Designing a helical minibinder against a YdhG-like protein

A tryptophan on a helix near the C-terminus is the landmark of this site on a bacterial YdhG-like domain-containing protein. The site also takes in a phenylalanine and a methionine from that end of the chain, along with nearby loops and strands rich in aromatic side chains. The binder is a helical miniprotein of 94 residues. All structures and binding effects described here are computed predictions, and none is a measurement.

Target sequence: MGAYGRRQKAGYAEICGVLRKEIEGALPKADSKMYHAIPVWFIGENAVVGYYVTAKKGVNLLFWNGQALKEPELKPEGSFKAAQIQFQDVKDINKKNLRRWLKKASKKIWDFAGLRKKWMKKK

Starting binder: GPEEELREMRRILRKVKREIKEMEKRFKEAKRRAKPELKAKVDEVEEMLQKLATLNFLASLLPSPEKVKEVEEFRERVLKALKELEELVRRSNQ

Folding the sequences together gives this model.
């Protein structure tokens, strides 16, 4: 988890560090792991929130069910449930908003794992 | 080599992204035409499309043969489900 952020250039590494600390504080019972090569926090089997770097653009904070949070700063990712915000500087992180988003996200879980199991059985 | 494999995987995932957009257009039309009795099937296909779009996006972050295979297999299942919905809608509206 921490190694991903530390591998990034210094500005993005700082953003990742703040996001990790705030997520861990807001979701103390969530399990964290690398998922699709990025840090992701799970409640049960379902991904809730994660972050990733886009070179020359910033650090993206992705909520799997982000559109359900009804937060104007979280922009749709694709055409469906996910939404994200991109940070270019650590000063762009509003911790009050971030804590609110994380609290909402912990209560609005999309069963991504269940549908995947149902329709993508191996053998 | 490795650079060529990565380029090919990215090409596949971009193609799947375009196919997802086409499936979304087809789904929107089928949903518009679906009678209330098809609500459960409409909801199922919608959820499957949402998961496929998310899987394709995640695979694109750092592609691997395993991730690409997973996306392609799920795409086939979603396309089959969409076609079934379209047939049900067509028959119910005749």
């Amino acid at each position: 988890m921490g190694a991903y952020g530390r591998r990034q250039k210094a500005g993005y590494a700082e953003i990742c560090g703040v996001l990790r600390k705030e997520i861990e504080g807001a979701l103390p019972k969530a399990d964290s792991k690398m998922y699709h090569a990025i840090p992701v926090w799970f409640i049960g089997e379902n991904a809730v929130v994660g972050y990733y770097v886009t070179a020359k653009k910033g650090v993206n904070l992705l909520f799997w069910n982000g559109q359900a949070l009804k937060e104007p700063e979280l922009k749709p990712e694709g055409s469906f449930k996910a939404a994200q915000i991109q940070f270019q500087d650590v000063k762009d992180i509003n911790k009050k908003n971030l804590r609110r988003w994380l609290k909402k996200a912990s209560k609005k879980i999309w069963d991504f794992a269940g549908l995947r199991k149902k329709w993508m059985k191996k053998k | 080599g490795p650079e060529e494999e990565l380029r090919e995987m990215r090409r596949i995932l971009r193609k799947v992204k375009r196919e997802i957009k086409e499936m979304e257009k087809r789904f929107k039309e089928a949903k518009r035409r679906a009678k209330p009795e098809l609500k459960a099937k409409v909801d199922e296909v919608e959820e499957m499309l949402q998961k496929l779009a998310t899987l394709n996006f995640l695979a694109s972050l750092l592609p691997s043969p395993e991730k690409v295979k997973e996306v392609e297999e799920f795409r086939e299942r979603v396309l089959k489900a969409l076609k079934e919905l379209e047939e049900l809608v067509r028959r119910s509206n005749q």

In the starting model, the binder's second helix lies across the site, its third helix meets the target's His36, Arg116, Trp119 and Met120, and its first helix reaches the target's Ser79. Each variant carries a swap in the binder and is compared with the baseline, the best design up to that point.

1. E44I replaces a glutamate in the binder's second helix that rests against the target's Trp119. The variant scores below the baseline and is dropped. Its placement on the target is uncertain, so no new contacts can be read. Isoleucine is less suited to an exposed helical position than glutamate, which may contribute, but the original contact alone does not explain the loss.

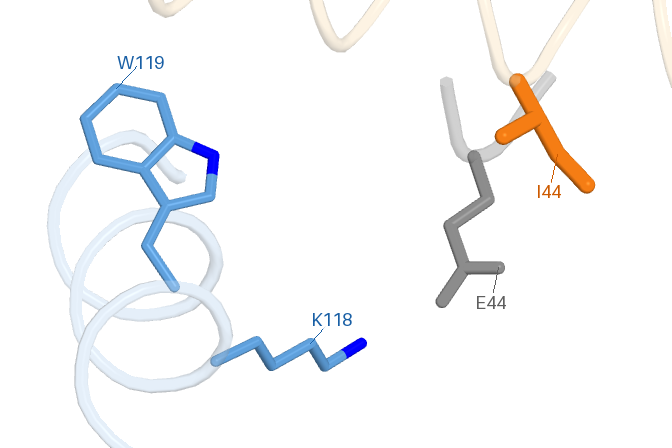
The E44I swap is shown near the target's Lys118 and Trp119, with the old side chain in gray, the new one in orange and target residues in blue. The close-ups each come from a single predicted structure, whose polar contacts are dashed; the text goes by what most predictions agree on, which may be fewer bonds.

2. L49P changes a binder leucine that only grazes the target's Phe80. Predicted affinity decreases, and the leucine stays. The model yields no dependable binding arrangement. Proline lacks the backbone NH that a helix needs for hydrogen bonding, so it probably disturbs the helix that carries most of the interface.

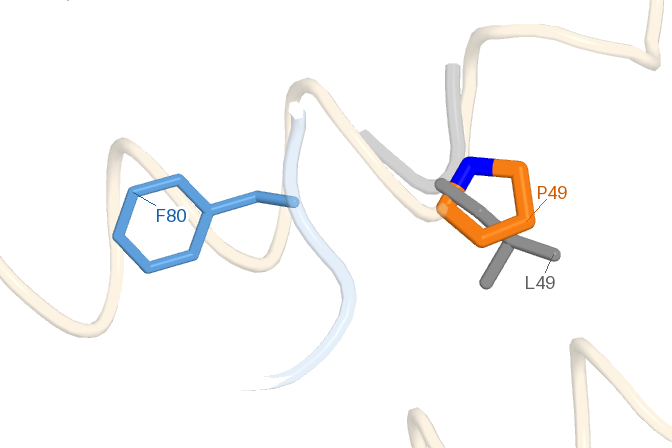
The L49P swap is shown beside the target's Phe80.

3. Q50F puts an aromatic ring in place of a binder glutamine that lies against the target's Phe80, Lys81 and Trp110. This variant scores below the baseline and is set aside. It cannot be positioned on the target with confidence. Aromatic neighbors do not guarantee room for another ring, and the flexible, polar glutamine may simply fit this spot more easily.

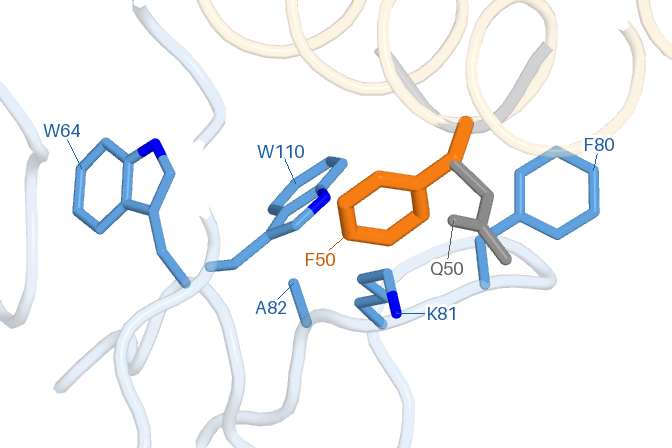
The Q50F variant is laid onto the earlier design's pose, near the target's Trp64, Phe80, Lys81 and Trp110.

4. T54A trims a threonine in the binder's second helix that contacts the target's Phe112. Predicted affinity increases, and the variant becomes the baseline. Alanine touches the target's Phe80 and Trp110 as well as Phe112. The binder's Phe57 also gains Phe80 and its Glu24 settles against the target's Ser79, while its Glu44 leaves Trp119. A smaller side chain making wider contact suggests that the helix now sits closer to the aromatic cluster. Alanine also favors helix formation more than threonine does.

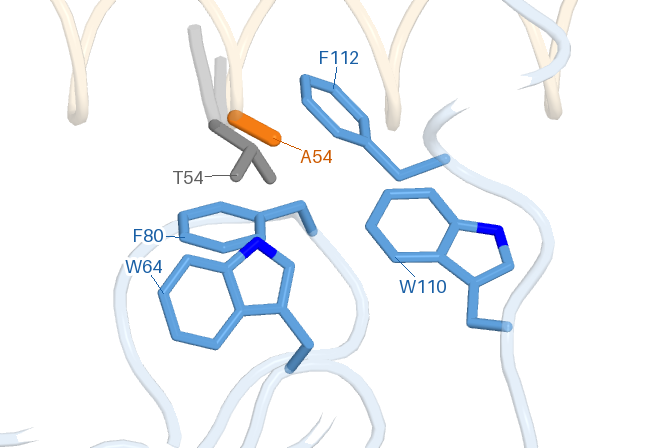
The T54A swap is shown among the target's Trp64, Phe80, Trp110 and Phe112.

5. A54F places a large ring where the binder's alanine meets the target's Phe80, Trp110 and Phe112. The result scores below the baseline, so alanine is kept. The binder shifts, and the ring lies against the target's Phe112, Trp119 and Met120. A salt bridge forms from the binder's Lys17 to the target's Glu77, but the binder's Glu24, Met48 and Gln50 lose their contacts with the target's Ser79, Trp119 and Lys81, respectively. The ring appears too large for the space the alanine occupies.

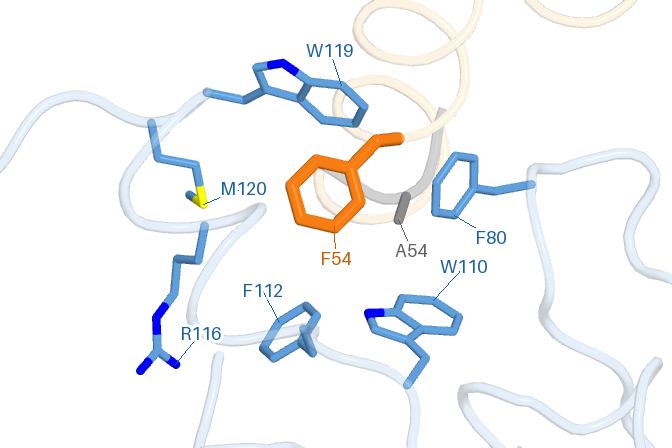
The A54F swap is shown with the target's Phe80, Trp110, Phe112, Trp119 and Met120.

6. F74R alters the binder's third helix, where phenylalanine sits against the target's Leu115, Trp119 and Met120. Predicted affinity decreases sharply, and the swap is discarded. No trustworthy model of the complex emerges. A long, positively charged side chain is probably a poor match for this nonpolar patch, particularly with the target's Arg116 close by.

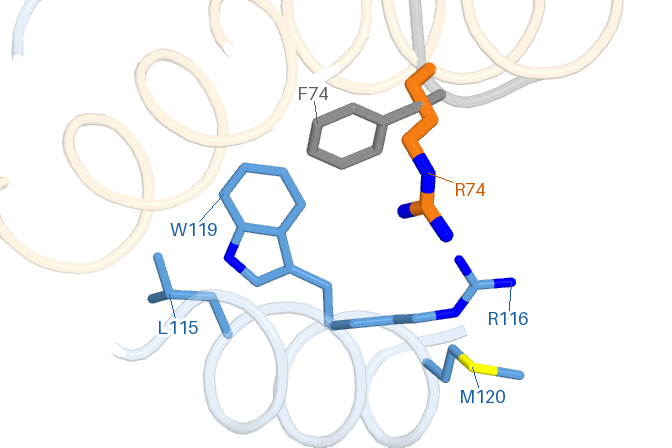
The F74R swap is shown with the target's Leu115, Arg116, Trp119 and Met120.

7. L62D introduces an acid in the loop after the binder's second helix, where leucine touches the target's Ala37. The variant scores far above the baseline and takes its place. Aspartate contacts the target's His36 as well as Ala37. Farther away, the binder's Lys51 gives up the target's Trp110 and Asp111 backbone, and now lies against Arg116 and hydrogen bonds to its backbone. The binder's Gln50 also leaves Trp110, and its Glu24 bonds to the backbone of the target's Ser79. A short polar residue may suit this turn better than leucine and let the helices settle differently, though the local contacts hardly account for so large a gain.

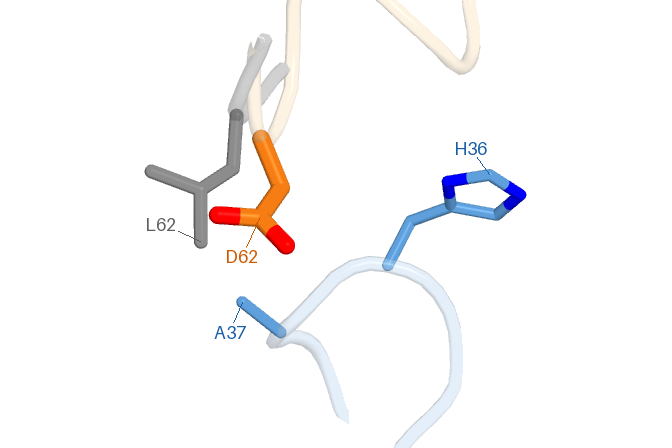
The L62D swap is shown beside the target's His36 and Ala37.

8. K51F replaces the binder lysine that lies along the target's Leu115, Arg116 and Trp119 and hydrogen bonds to the Arg116 backbone. Predicted affinity increases, and the baseline now carries T54A/L62D/K51F. The ring keeps those neighbors and adds the target's Phe112 and Met120, and the binder's Glu70 also picks up Met120. The lysine's hydrogen bond is gone, as is the one from the binder's Glu24 to the target's Ser79 backbone. Filling this largely hydrophobic surface, and removing a positive charge beside Arg116, probably outweighs both losses.

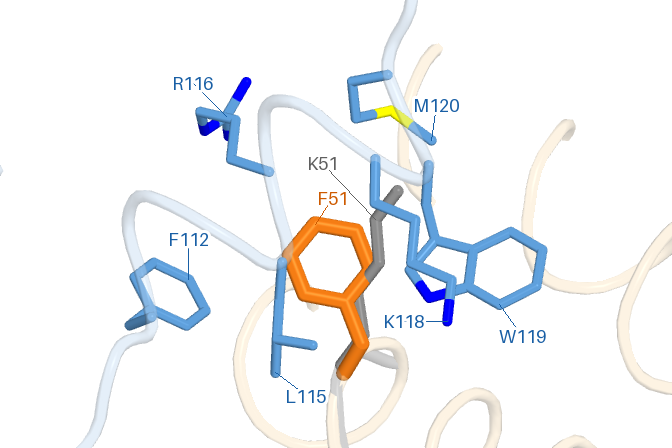
The K51F swap is shown with the target's Phe112, Leu115, Arg116, Trp119 and Met120.

9. A53L enlarges a binder alanine that touches the target's Phe80. The variant scores about level with the baseline and is not adopted. Leucine reaches the target's Ser79 too. The binder's Lys17 forms a salt bridge with the target's Glu77, and its Glu24 trades side-by-side contact with Ser79 for a hydrogen bond to that residue's backbone. Meanwhile the backbone of the binder's Leu58 loses its bond to the target's His36. There seems to be room at position 53, but little reward for filling it.

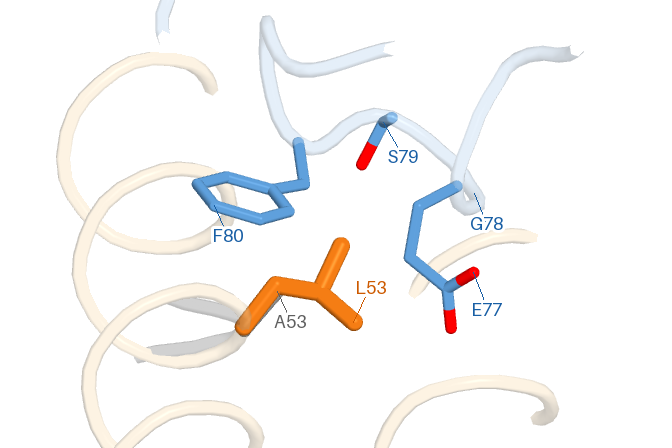
The A53L swap is shown along the target's Glu77, Gly78, Ser79 and Phe80.

10. L58M changes a binder leucine that nestles among the target's Tyr35, His36, Trp64 and Phe112, with its backbone hydrogen bonded to His36. Predicted affinity is essentially unchanged, and leucine remains. Methionine touches the same residues without the backbone bond, while the binder's Ala53 gains contact with the target's Ser79. Either medium-sized hydrophobic side chain appears able to fill this space.

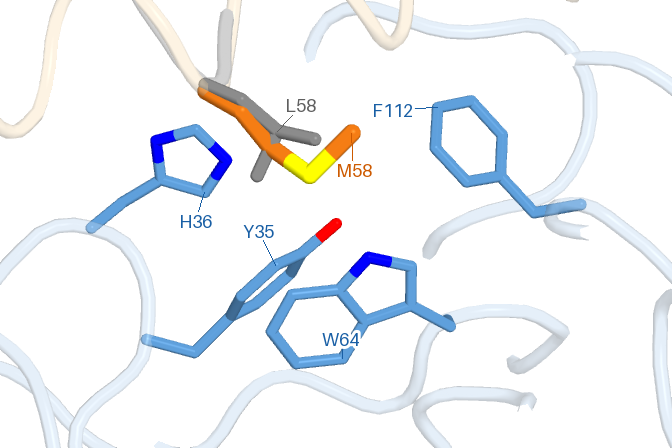
The L58M swap is shown among the target's Tyr35, His36, Trp64 and Phe112.

11. A54V adds a pair of methyl groups to the binder alanine facing the target's Phe80, Trp110 and Phe112. It scores below the baseline and is not kept. Valine has the same neighbors, but the backbone bond from the binder's Leu58 to the target's His36 disappears. That bond is also lost in variants 9 and 10 at no net cost, so it is an unlikely explanation by itself. More plausibly, valine shares threonine's drawbacks, with a branch next to the backbone that crowds the interface and suits a helix less well.

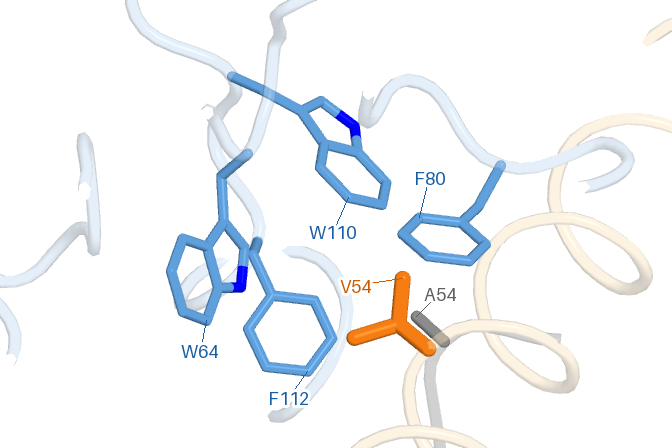
The A54V swap is shown with the target's Trp64, Phe80, Trp110 and Phe112.

12. D62N removes the charge from the binder aspartate next to the target's His36 and Ala37. The score is much the same, so the baseline stands. Asparagine keeps both contacts. This suggests that aspartate's advantage over leucine comes from its small size, polarity or backbone preferences, with little need for a negative charge.

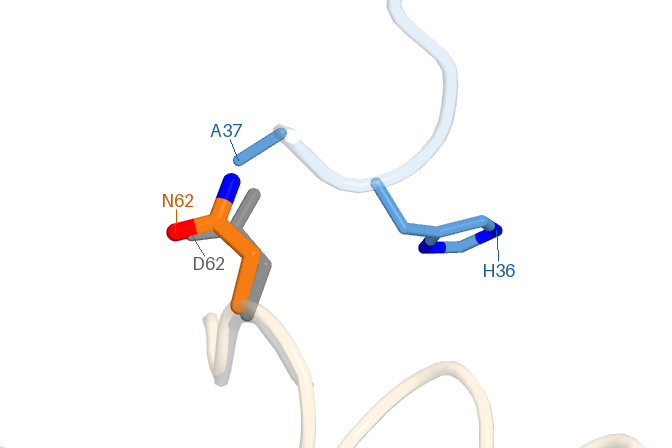
The D62N swap is shown beside the target's His36 and Ala37.

13. L61M falls at the end of the binder's second helix, where leucine contacts the target's His36, Ile38 and Tyr52. Predicted affinity holds steady, and the swap is left out. Methionine covers the same residues. As at position 58, nonpolar bulk seems to matter more than its exact shape.

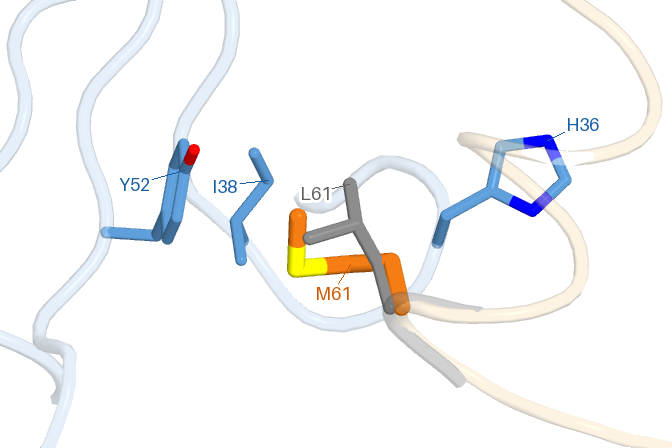
The L61M swap is shown with the target's His36, Ile38 and Tyr52.

14. F74H exchanges the binder phenylalanine, now against the target's Trp119 and Met120, for a smaller, more polar ring. The variant scores on a par with the baseline, which is retained. Histidine preserves both contacts. Around the target's Trp119, the binder's Arg77 gains contact, its Glu44 loses contact and its Glu47 loses a hydrogen bond. Set beside F74R, tested on an earlier baseline, this suggests that a flat, mostly uncharged ring is what suits the position.

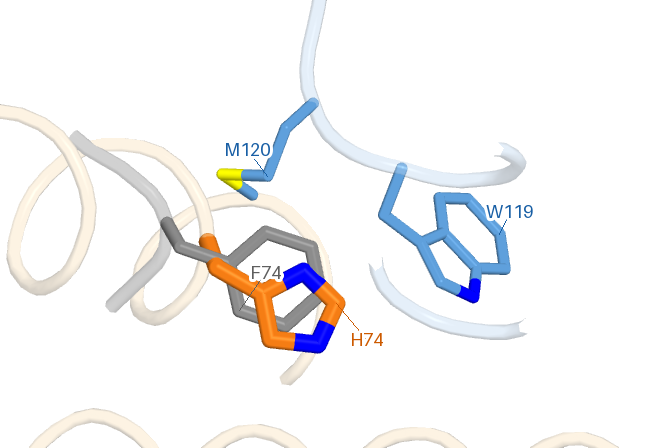
The F74H swap is shown with the target's Trp119 and Met120.

15. E70I replaces a binder glutamate that forms a salt bridge with the target's Arg116 and touches Met120. There is no appreciable change in predicted affinity, and glutamate stays. Isoleucine keeps the Met120 contact without the salt bridge, and the binder's Ala53 gains the target's Ser79. The ion pair may be worth little because water competes for both charges, or nonpolar contact may make up for it.

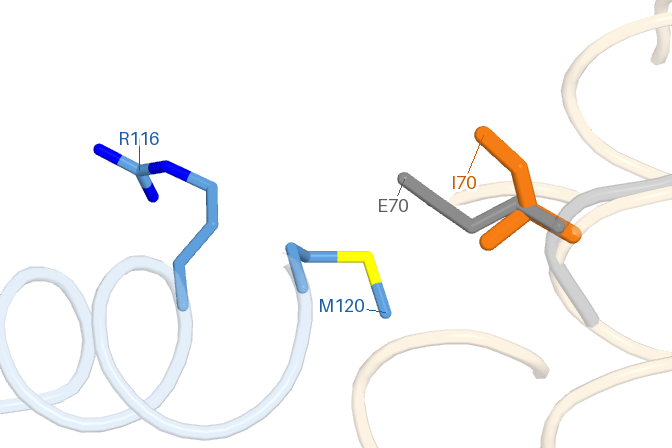
The E70I swap is shown with the target's Arg116 and Met120.

16. F57H changes a binder phenylalanine that spans the target's Tyr52, Leu62, Glu77 and Phe80. It scores about even with the baseline and is not carried forward. Histidine still touches Glu77 and Phe80 and adds a hydrogen bond to Glu77, but no longer reaches the target's Tyr52 or Leu62. The polar gain plausibly offsets the lost hydrophobic contact.

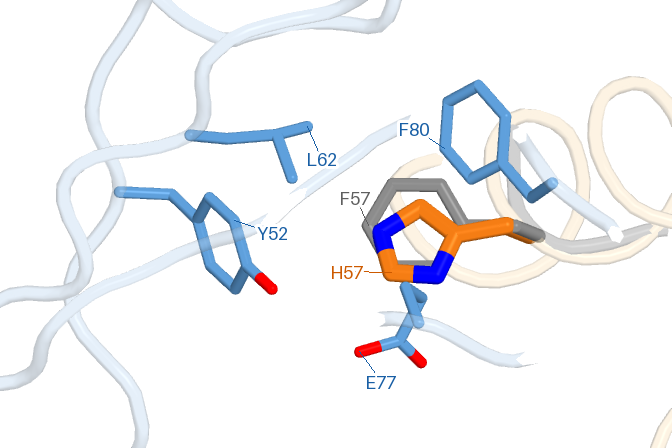
The F57H swap is shown with the target's Tyr52, Leu62, Glu77 and Phe80.

17. A54Y sets a ring with a hydroxyl group in place of the binder alanine that meets the target's Phe80, Trp110 and Phe112. Predicted affinity decreases, and alanine remains. Tyrosine hydrogen bonds to the target's Tyr35 and touches Trp64, Phe80 and Phe112. However, the binder's Phe51 and Leu58 both lose Phe112, and Leu58 loses its backbone bond to the target's His36. The large side chain seems to make its own contacts at its neighbors' expense, consistent with every residue tried here scoring below alanine.

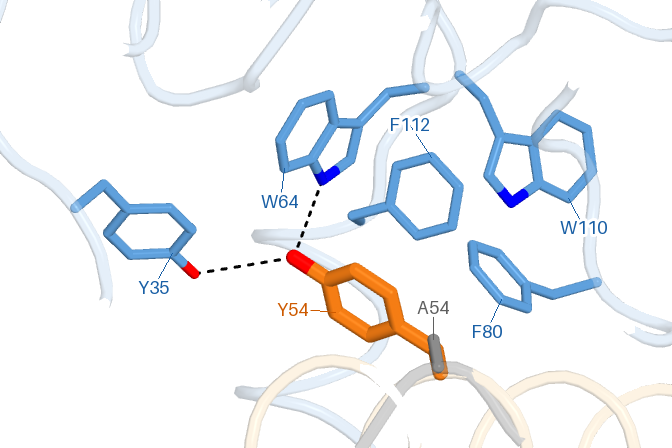
The A54Y swap is shown among the target's Tyr35, Trp64, Phe80, Trp110 and Phe112.

18. E47I replaces a binder glutamate that touches the target's Leu115, forms a salt bridge with Lys118 and hydrogen bonds to Trp119. The score barely moves, and the baseline is unchanged. Isoleucine lies against Leu115 and Trp119 with neither polar bond. The binder's Glu44 leaves Trp119, and its Ala53 gains the target's Ser79. Nonpolar contact appears to stand in adequately for the polar interactions here.

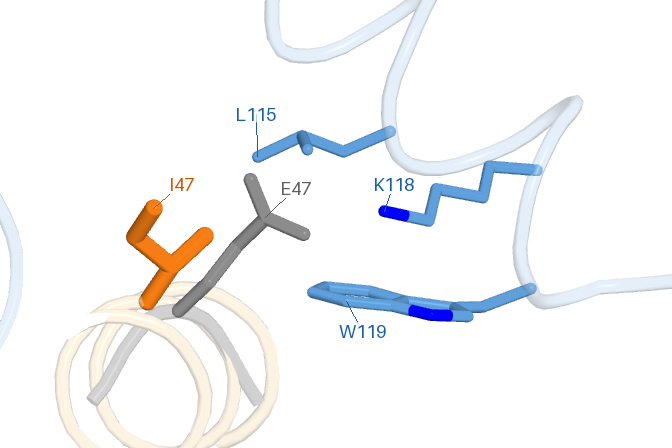
The E47I swap is shown with the target's Leu115, Lys118 and Trp119.

The best design overall is variant 8, carrying T54A/L62D/K51F. It scores far above the starting binder, and its interface is modelled with confidence.

Final binder: GPEEELREMRRILRKVKREIKEMEKRFKEAKRRAKPELKAKVDEVEEMLQFLAALNFLASLDPSPEKVKEVEEFRERVLKALKELEELVRRSNQ

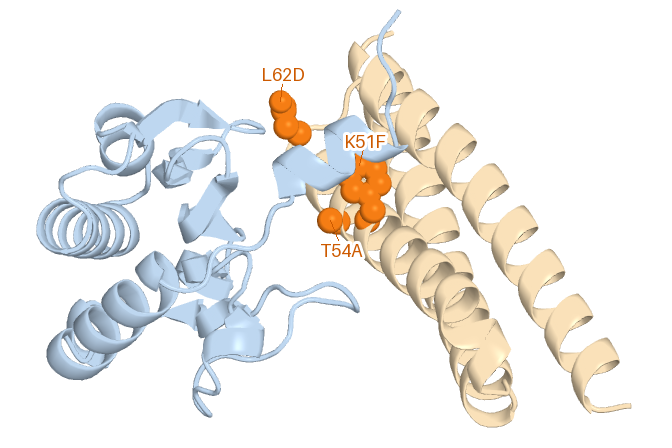
The whole final complex is shown with the target in pale blue, the binder in pale orange and the side chains that differ from the start as orange spheres.

The predictions favor a binder whose second helix lies close against the target's aromatic surface, with side chains sized to the space available. Binder position 51 is best served by phenylalanine, covering the target's Phe112, Leu115, Arg116, Trp119 and Met120. Position 54 favors alanine against the target's Phe80, Trp110 and Phe112. Loop position 62, beside the target's His36 and Ala37, favors a short polar residue, either aspartate or asparagine. Around these, binder positions 58 and 61 accept leucine or methionine, and positions 57 and 74 accept phenylalanine or histidine. The salt bridges from binder positions 47 and 70 can each be given up for isoleucine at little predicted cost, though only one at a time is tested.

The predictions count against branched or bulky residues at binder position 54, arginine at 74, leucine at 62 and proline at 49. They also favor keeping the binder's Glu44 and Gln50 over the hydrophobic replacements tried, although the reasons there are less clear.